Nanobody designs against the molybdopterin synthase sulfur carrier subunit

The target is the molybdopterin synthase sulfur carrier subunit from Actinomycetes.

Target sequence: MSDAPAEPAGMQVTVRYFAAACAAAGAESETVVVPAGTTVAGLVDRLAVRGTRLATVLSRCSYLRGGIAVRDGATALRPGDTVDVLPPFAGG

Starting nanobody, numbered sequentially like the target: QVQLVESGGGMVQPGGSLRLSCAASGFTFSESAMSWVRRAPGKGPEWVSVISSAGDATSYADSVEGRFTISRDNAKNTLYLQMNSLKPEDTALYYCARWAIGESGTKHYWGQGTQVTVSS

Structure prediction before any mutation:
Amino acid sequence: MSDAPAEPAGMQVTVRYFAAACAAAGAESETVVVPAGTTVAGLVDRLAVRGTRLATVLSRCSYLRGGIAVRDGATALRPGDTVDVLPPFAGG
Amino acid sequence: QVQLVESGGGMVQPGGSLRLSCAASGFTFSESAMSWVRRAPGKGPEWVSVISSAGDATSYADSVEGRFTISRDNAKNTLYLQMNSLKPEDTALYYCARWAIGESGTKHYWGQGTQVTVSS
Repeated sequence: MSDAPAEPAGMQVTVRYFAAACAAAGAESETVVVPAGTTVAGLVDRLAVRGTRLATVLSRCSYLRGGIAVRDGATALRPGDTVDVLPPFAGG
Repeated sequence: QVQLVESGGGMVQPGGSLRLSCAASGFTFSESAMSWVRRAPGKGPEWVSVISSAGDATSYADSVEGRFTISRDNAKNTLYLQMNSLKPEDTALYYCARWAIGESGTKHYWGQGTQVTVSS
């Protein structure tokens, strides 16, 4: 019963970028593969290392997981989760 | 409590080199991406470089790419920035930076900074 493929791949999470985050990421959404046990903070860190422009925007964002505000970045992700990246309201 | 202490700044001539260090404590350093951020006189903060928690992925601002190298030693809880071919426009207060996601959104942590001055 162990004919399942070896899985170095981890789990898939959908990231949706809004407003300035979309501009900085160059996409409205993407699927990201992360190791099992990755937290929301871990996901955000992986996105930030892509570039300093994206890192700058992410440093000011709030995040939803499955539509629910993330109040603790140590929240673990599950396969198929959606994370929304919400920059602060640009009222200035 | 989170503490970040930058060091290694100083005065150098254009073309010179400096190596900045940041001693980190109060959080699990090896599980956090880290950044160098600089603030030139009269300007807002600029993200200079970002490094992944494991140190296997990095990124740089266009203005420093090819000249600066970020690195980390997770066993010593220390972040580094090697700065080569320094230019007067690199003059700034350099901060070791981290952020966290908490109850009120994103919270930033940085130290007092270390001054880098590049002038003839």

Every structure and binding outcome here is a computed prediction, and none has been measured.

1. Summary for S52K: a large predicted setback. In the parent sequence, S52 of the binder's CDR2 only grazes V49, on a target helix. With lysine there, the nanobody has no reliable modelled position on the target. A long, charged side chain probably fits poorly beside the hydrophobic valine, where serine takes up little room. The starting design remains the parent sequence.

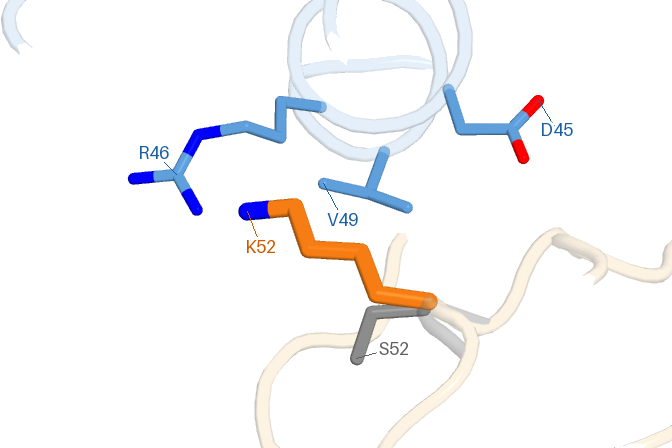
S52K laid onto the parent's pose near target D45, R46 and V49, with the old side chain gray, the new one orange and target residues blue. In every panel, a dashed line is a polar contact in that particular model; the text follows the consensus of the predictions, so the two can differ.

2. Our calculations indicate that D56S with A100K disfavors complex formation. Neither binder D56 in CDR2 nor A100 in CDR3 makes a lasting contact with the target, yet the variant cannot be placed with confidence. The contacts do not explain this result. Both substitutions make the binder more positive, and lysine adds bulk near the base of CDR3, but their effects cannot be separated. Neither is kept.

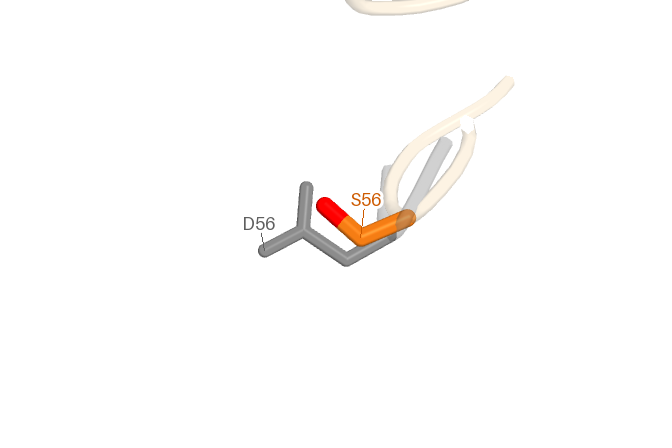
D56S, with no target residue close enough to be drawn.

3. S52P with T106Q is predicted to be highly unfavorable for binding. In the parent, CDR3 residue T106 rests against target S59 and hydrogen-bonds to the backbone of target C61, while binder S52 lies at the edge of target V49. No dependable complex emerges for the variant. Glutamine may carry its polar group too far out to keep the backbone bond, and proline may distort CDR2. Both are dropped.

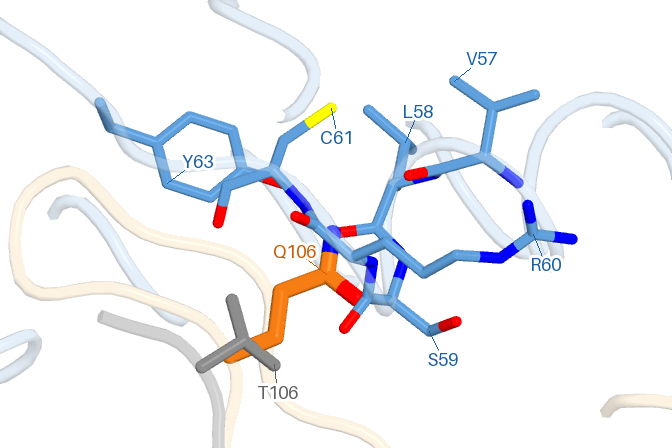
T106Q laid onto the parent's pose, beside target L58, S59, C61 and Y63.

4. Against the target, the S52L and S59E variant is predicted to perform far worse than the parent sequence. The binder's own S59, in CDR2, hydrogen-bonds to the backbone of target V49 and sits against target G51. Glutamate is longer and, when charged, cannot donate a hydrogen bond, while leucine adds bulk at binder position 52, also near V49. Either could spoil the close approach of CDR2, though the variant's placement is too uncertain to tell. The parent stands.

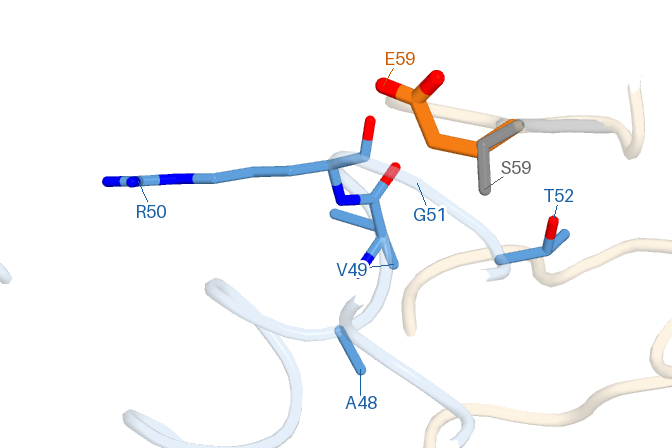
S59E overlaid on the parent's pose, near target V49, R50 and G51.

5. With A33V and S59F, the binder is expected to bind much more weakly than the parent sequence. A33 in CDR1 lies against target D45 and hydrogen-bonds to it through the binder backbone. Branched valine might crowd that contact, and phenylalanine removes the hydroxyl that binder S59 offers to the backbone of target V49. The prediction gives no trustworthy arrangement of the two chains, and neither substitution is carried forward.

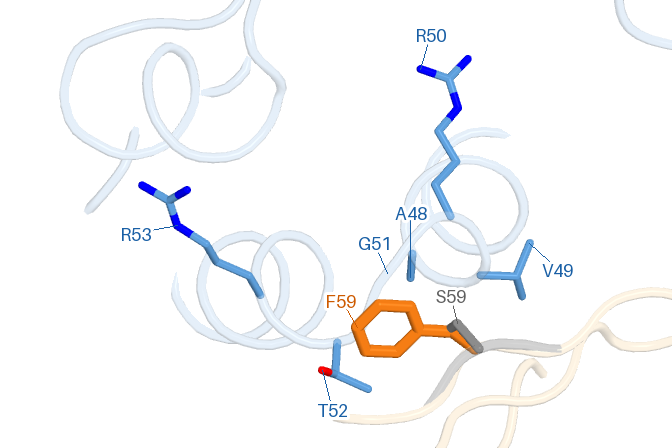
S59F overlaid on the parent's pose, alongside target residues A48 through R53.

6. Summary for A33L with W99P: a major setback in predicted binding. W99 in CDR3 covers target A48, A55 and S59, all in helices. Proline gives up that broad surface and constrains the loop backbone, while leucine enlarges the binder residue facing target D45. The variant finds no well-defined binding mode, so the share of each substitution is unclear. The parent sequence is unchanged.

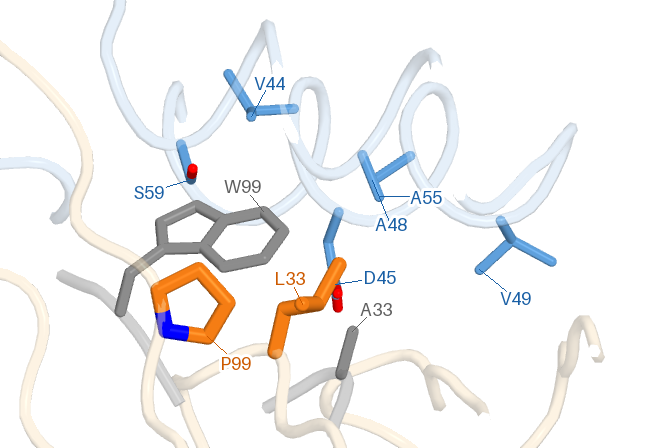
W99P and A33L, with target D45, A48, V49, A55 and S59.

7. Our calculations indicate that T106W with H108S strongly disfavors complex formation. In the parent, both CDR3 residues touch target S59, with T106 hydrogen-bonding to the target backbone at C61 and H108 doing so at S59. The variant's contacts cannot be read reliably. Tryptophan plausibly is too large for a site so near the target backbone, although shortening binder residue 108 could also contribute. Both are set aside.

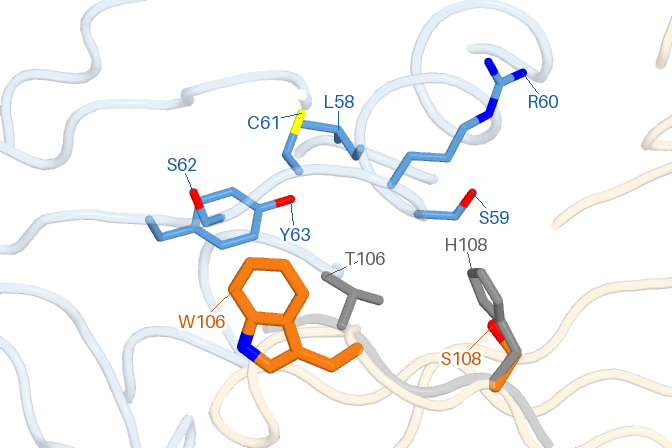
T106W and H108S laid onto the parent's pose, beside target residues L58 through Y63.

8. T58A with W99M is predicted to be favorable for binding. Binder position 58 in CDR2 only brushes target V49, before and after. M99 keeps tryptophan's contact with target S59 but gives up A48 and A55. Elsewhere, binder S52 settles against target V49, and binder T106 gains a hydrogen bond to the backbone of target L58 and a backbone-to-backbone bond with C61. Slimmer, flexible methionine may let the loops seat more closely, though neither substitution is tested alone. This design becomes the parent sequence.

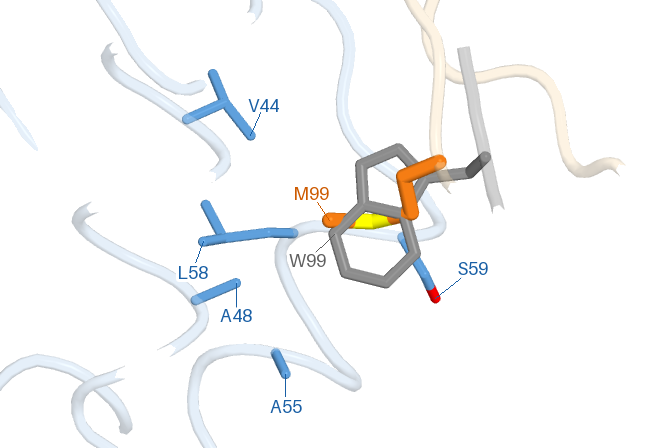
W99M among target V44, A48, A55, L58 and S59.

9. Against the target, the T106S variant is predicted to perform better than the parent sequence. Serine retains threonine's bonds to the backbone of target L58 and C61 and its contact with target S59, and adds a hydrogen bond to target Y63. Packing also spreads: binder framework residue W47 reaches target A55, binder M99 reaches L58, and binder I101 reaches A41. Removing a methyl group while keeping the hydroxyl seems to suit this tight polar site. T106S is carried forward.

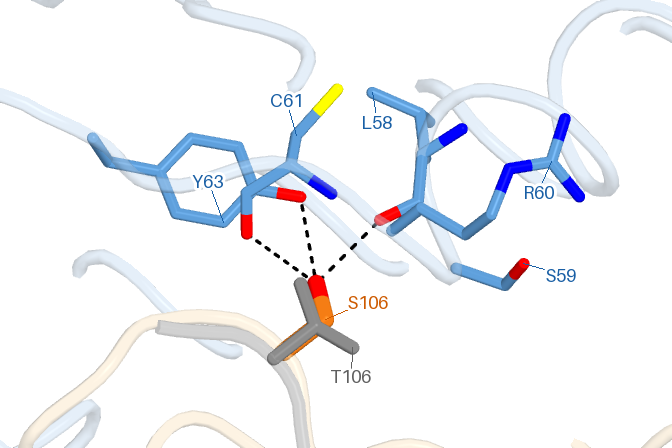
T106S beside target L58, S59, R60, C61 and Y63.

10. With E31T and S106T, the binder is expected to bind more weakly than the parent sequence. Position 31 in CDR1 hardly meets target D45 with either side chain. Restoring threonine at binder position 106 preserves the backbone bonds but loses the bond to target Y63, and binder I101 parts from target A41. Because this undoes the gain of design 9, S106T is the likelier cause. Neither substitution is kept.

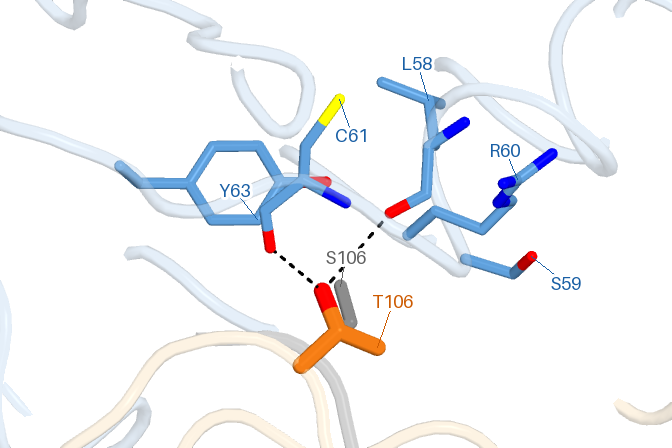
S106T with target L58, S59, R60, C61 and Y63.

11. Summary for A33L with S106T: a large computed setback. Binder L33 keeps its hold on target D45 and extends to A48 and V49, but binder T106 lacks serine's bonds to target L58 and Y63. Binder W47 also loses target T52 and A55, and binder S52 loses V49. New hydrogen bonds, from binder S59 to the target R50 backbone and from binder H108 to target S59, apparently do not compensate. The parent stands.

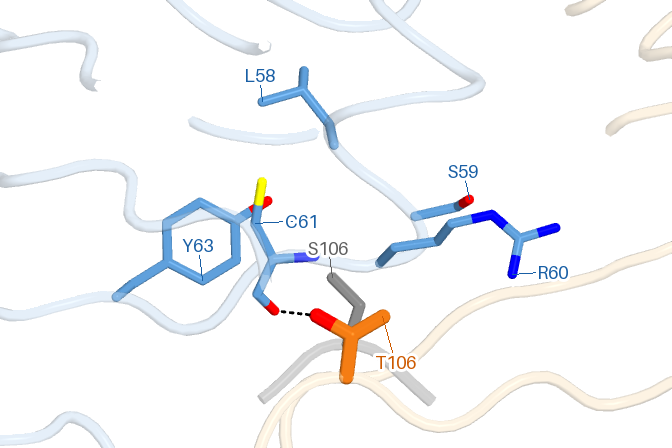
S106T near target residues L58 through C61 and Y63.

12. Our calculations indicate that A33L alone disfavors complex formation. Leucine again adds target A48 and V49 to its D45 contacts, while binder A57 meets V49 and binder S59 bonds to the target R50 backbone. However, binder W47 leaves target A55 and binder S52 leaves V49. The larger residue appears to gain contacts by displacing better ones. The loss is milder than in design 11, which suggests that S106T adds to the damage there. A33 stays.

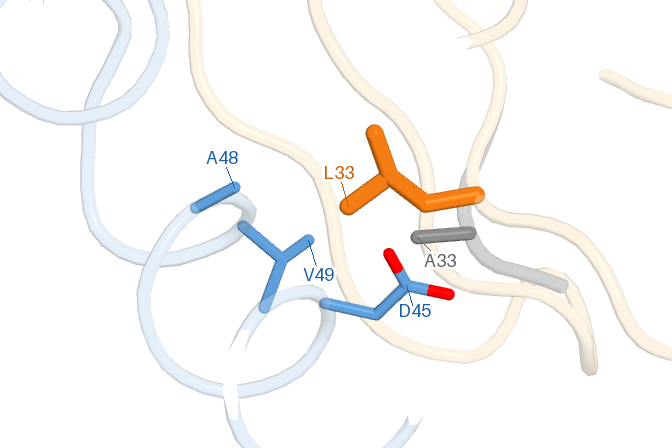
A33L facing target D45, A48 and V49.

13. S52N with H108N is predicted to be very unfavorable for binding. In the parent, binder S52 lies against target V49 and binder H108 against target S59. With the two asparagines, the model yields no convincing complex. An amide needs hydrogen-bond partners that a valine side chain cannot supply, which makes position 52 a reasonable suspect, but this pair does not isolate it. Both are discarded.

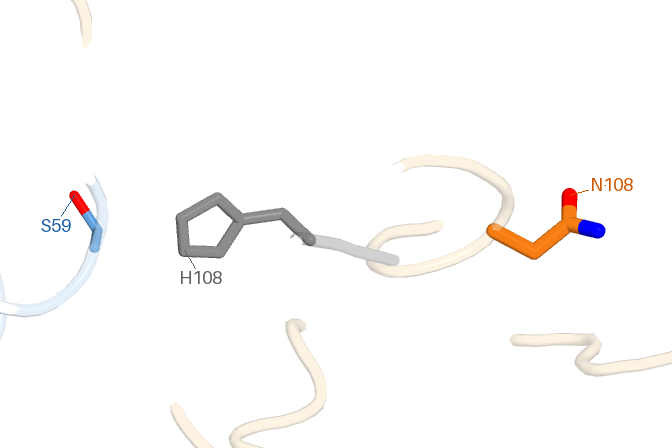
H108N laid onto the parent's pose, next to target S59.

14. Against the target, the S52W and S59Y variant is predicted to perform far worse than the parent sequence. The two CDR2 serines both engage target V49, one by packing and the other through a hydrogen bond to its backbone, and binder S59 also touches target G51. Large aromatic rings probably hold CDR2 away from this helix end, although the variant has no secure placement to confirm it. The parent keeps both serines.

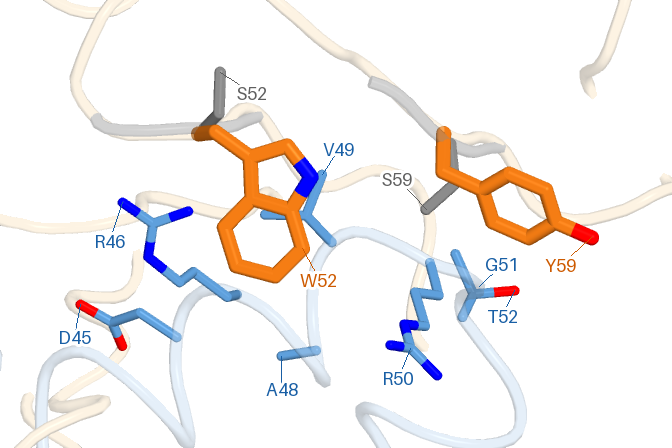
S59Y and S52W overlaid on the parent's pose, near target D45, V49, R50 and G51.

15. With S52T and H108V, the binder is expected to bind more strongly than the parent sequence. Binder T52 still contacts target V49, binder V108 still contacts target S59, and binder S59 loses its touch on target G51, so the contacts do not explain the gain. Threonine's methyl may suit the neighboring valine, or compact V108 may pack at a lower cost in shed water than histidine. Both substitutions enter the parent sequence.

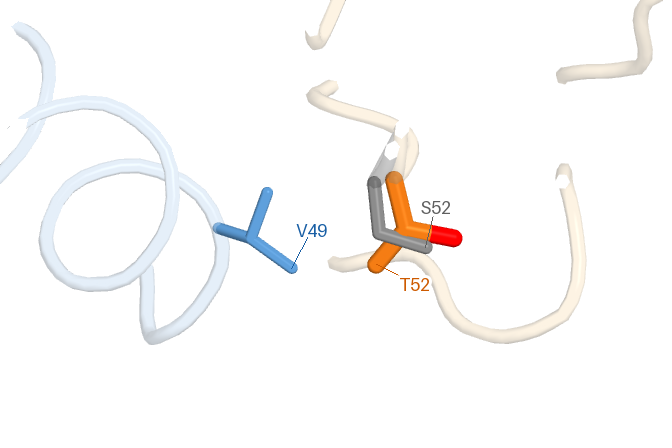
S52T next to target V49.

16. Summary for T52N: a severe predicted setback. Binder T52 rests on target V49, and with asparagine the complex can no longer be modelled with confidence. This single substitution shows that position 52 alone can upset the predicted interface, supporting the suspicion in design 13. Asparagine is close to threonine in size, so its longer reach and more polar end are probably what fit badly. It is not adopted.

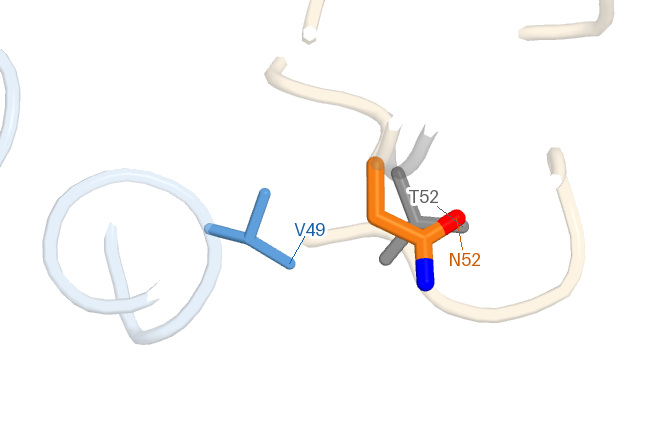
T52N laid onto the parent's pose, next to target V49.

17. Our calculations indicate that T52S with I101V favors complex formation. In CDR3, V101 gives up isoleucine's contact with target V40 but keeps A41, V44, Y63 and G73, including the backbone-to-backbone bond with G73. Binder S52 stays on target V49, binder V50 gains target A48, and binder S59 regains target G51. Slightly smaller side chains may allow a closer overall fit, though the credit cannot be divided between them. Both are carried forward.

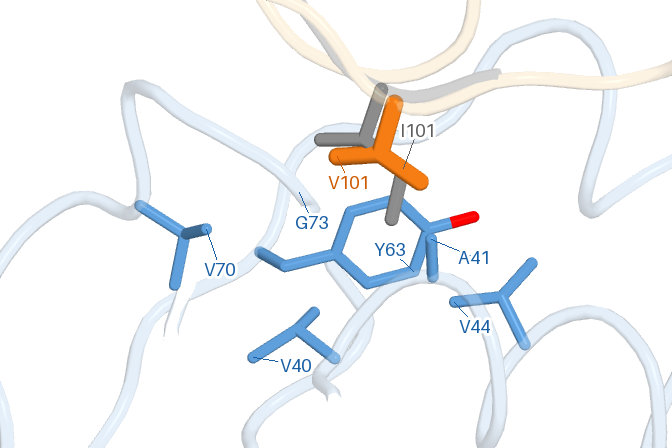
I101V among target V40, A41, V44, Y63, V70 and G73.

18. S59Q with S104T is predicted to be strongly unfavorable for binding. Binder S104 in CDR3 only skims target S62, whereas binder S59 bonds to the target V49 backbone and lies against G51. The variant's position on the target is unresolved. Glutamine can donate a hydrogen bond but is probably too long for this one, though an effect of S104T on the loop cannot be excluded. Neither is retained.

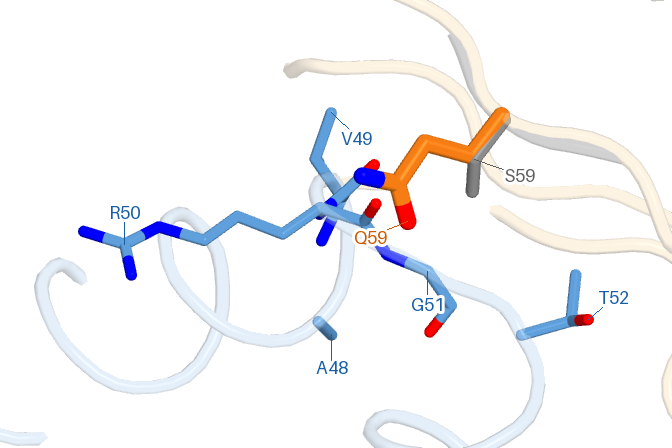
S59Q overlaid on the parent's pose, alongside target residues A48 through T52.

19. Against the target, the S59W variant is predicted to perform far worse than the parent sequence. Tryptophan replaces the small hydroxyl side chain that meets the target backbone at V49 and G51, and no reliable complex results. Here binder position 59 changes alone, and the outcome agrees with the paired designs carrying glutamate, phenylalanine, tyrosine or glutamine there. Lack of room is the simplest inference covering them all. Serine stays.

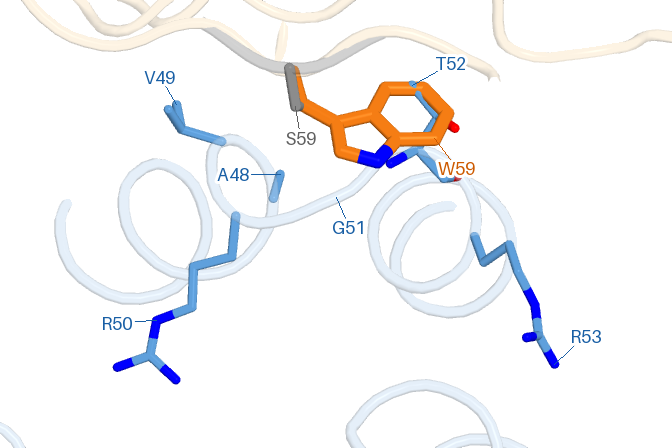
S59W laid onto the parent's pose, alongside target residues A48 through R53.

The best design overall is design 17, which differs from the start by T58A, W99M, I101V, T106S and H108V. It is predicted to bind far better than the starting nanobody, and its interface is modelled with confidence.

Final sequence: QVQLVESGGGMVQPGGSLRLSCAASGFTFSESAMSWVRRAPGKGPEWVSVISSAGDAASYADSVEGRFTISRDNAKNTLYLQMNSLKPEDTALYYCARMAVGESGSKVYWGQGTQVTVSS

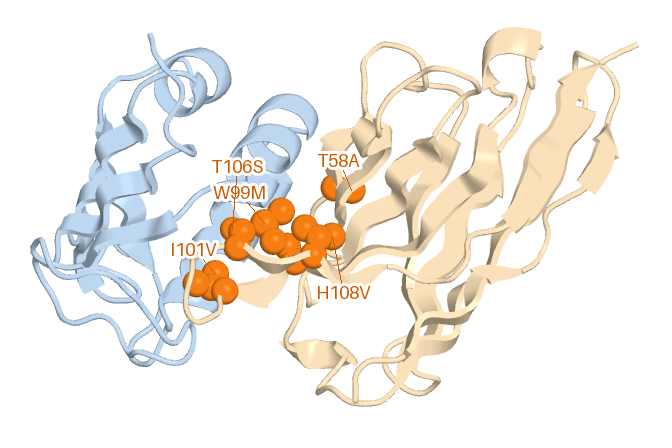
The whole final complex, with the target pale blue, the binder pale orange and the side chains that differ from the start as orange spheres.

The predictions favor a binder that approaches this target closely, with compact side chains and hydrogen bonds to the target backbone. In CDR3, serine is preferred to threonine at position 106, where it bonds to target L58, C61 and Y63. Position 101 suits an aliphatic residue such as valine against target A41, V44 and Y63. Binder M99 and V108 lie against target S59, although they, like V101, are supported only as members of paired substitutions. Binder E103 forms a backbone bond and a salt bridge with target R71, and framework W47 spans target T52, A55, T56 and S59. Neither is varied, so their importance rests on the modelled contacts.

Along the target helix bearing D45, A48 and V49, the predictions favor binder alanine at 33, serine or threonine at 52, and serine at 59, with the unvaried V50 adding hydrophobic packing. The clearest things to avoid in the binder are leucine at 33, lysine or asparagine at 52, and tryptophan at 59, each of which lowers predicted binding on its own. Paired designs also caution against other large residues at 52, 59 and 106, and against proline at 52 or 99. On this surface, a larger side chain that touches more of the target can still weaken predicted binding, probably by disturbing the fit of its neighbors.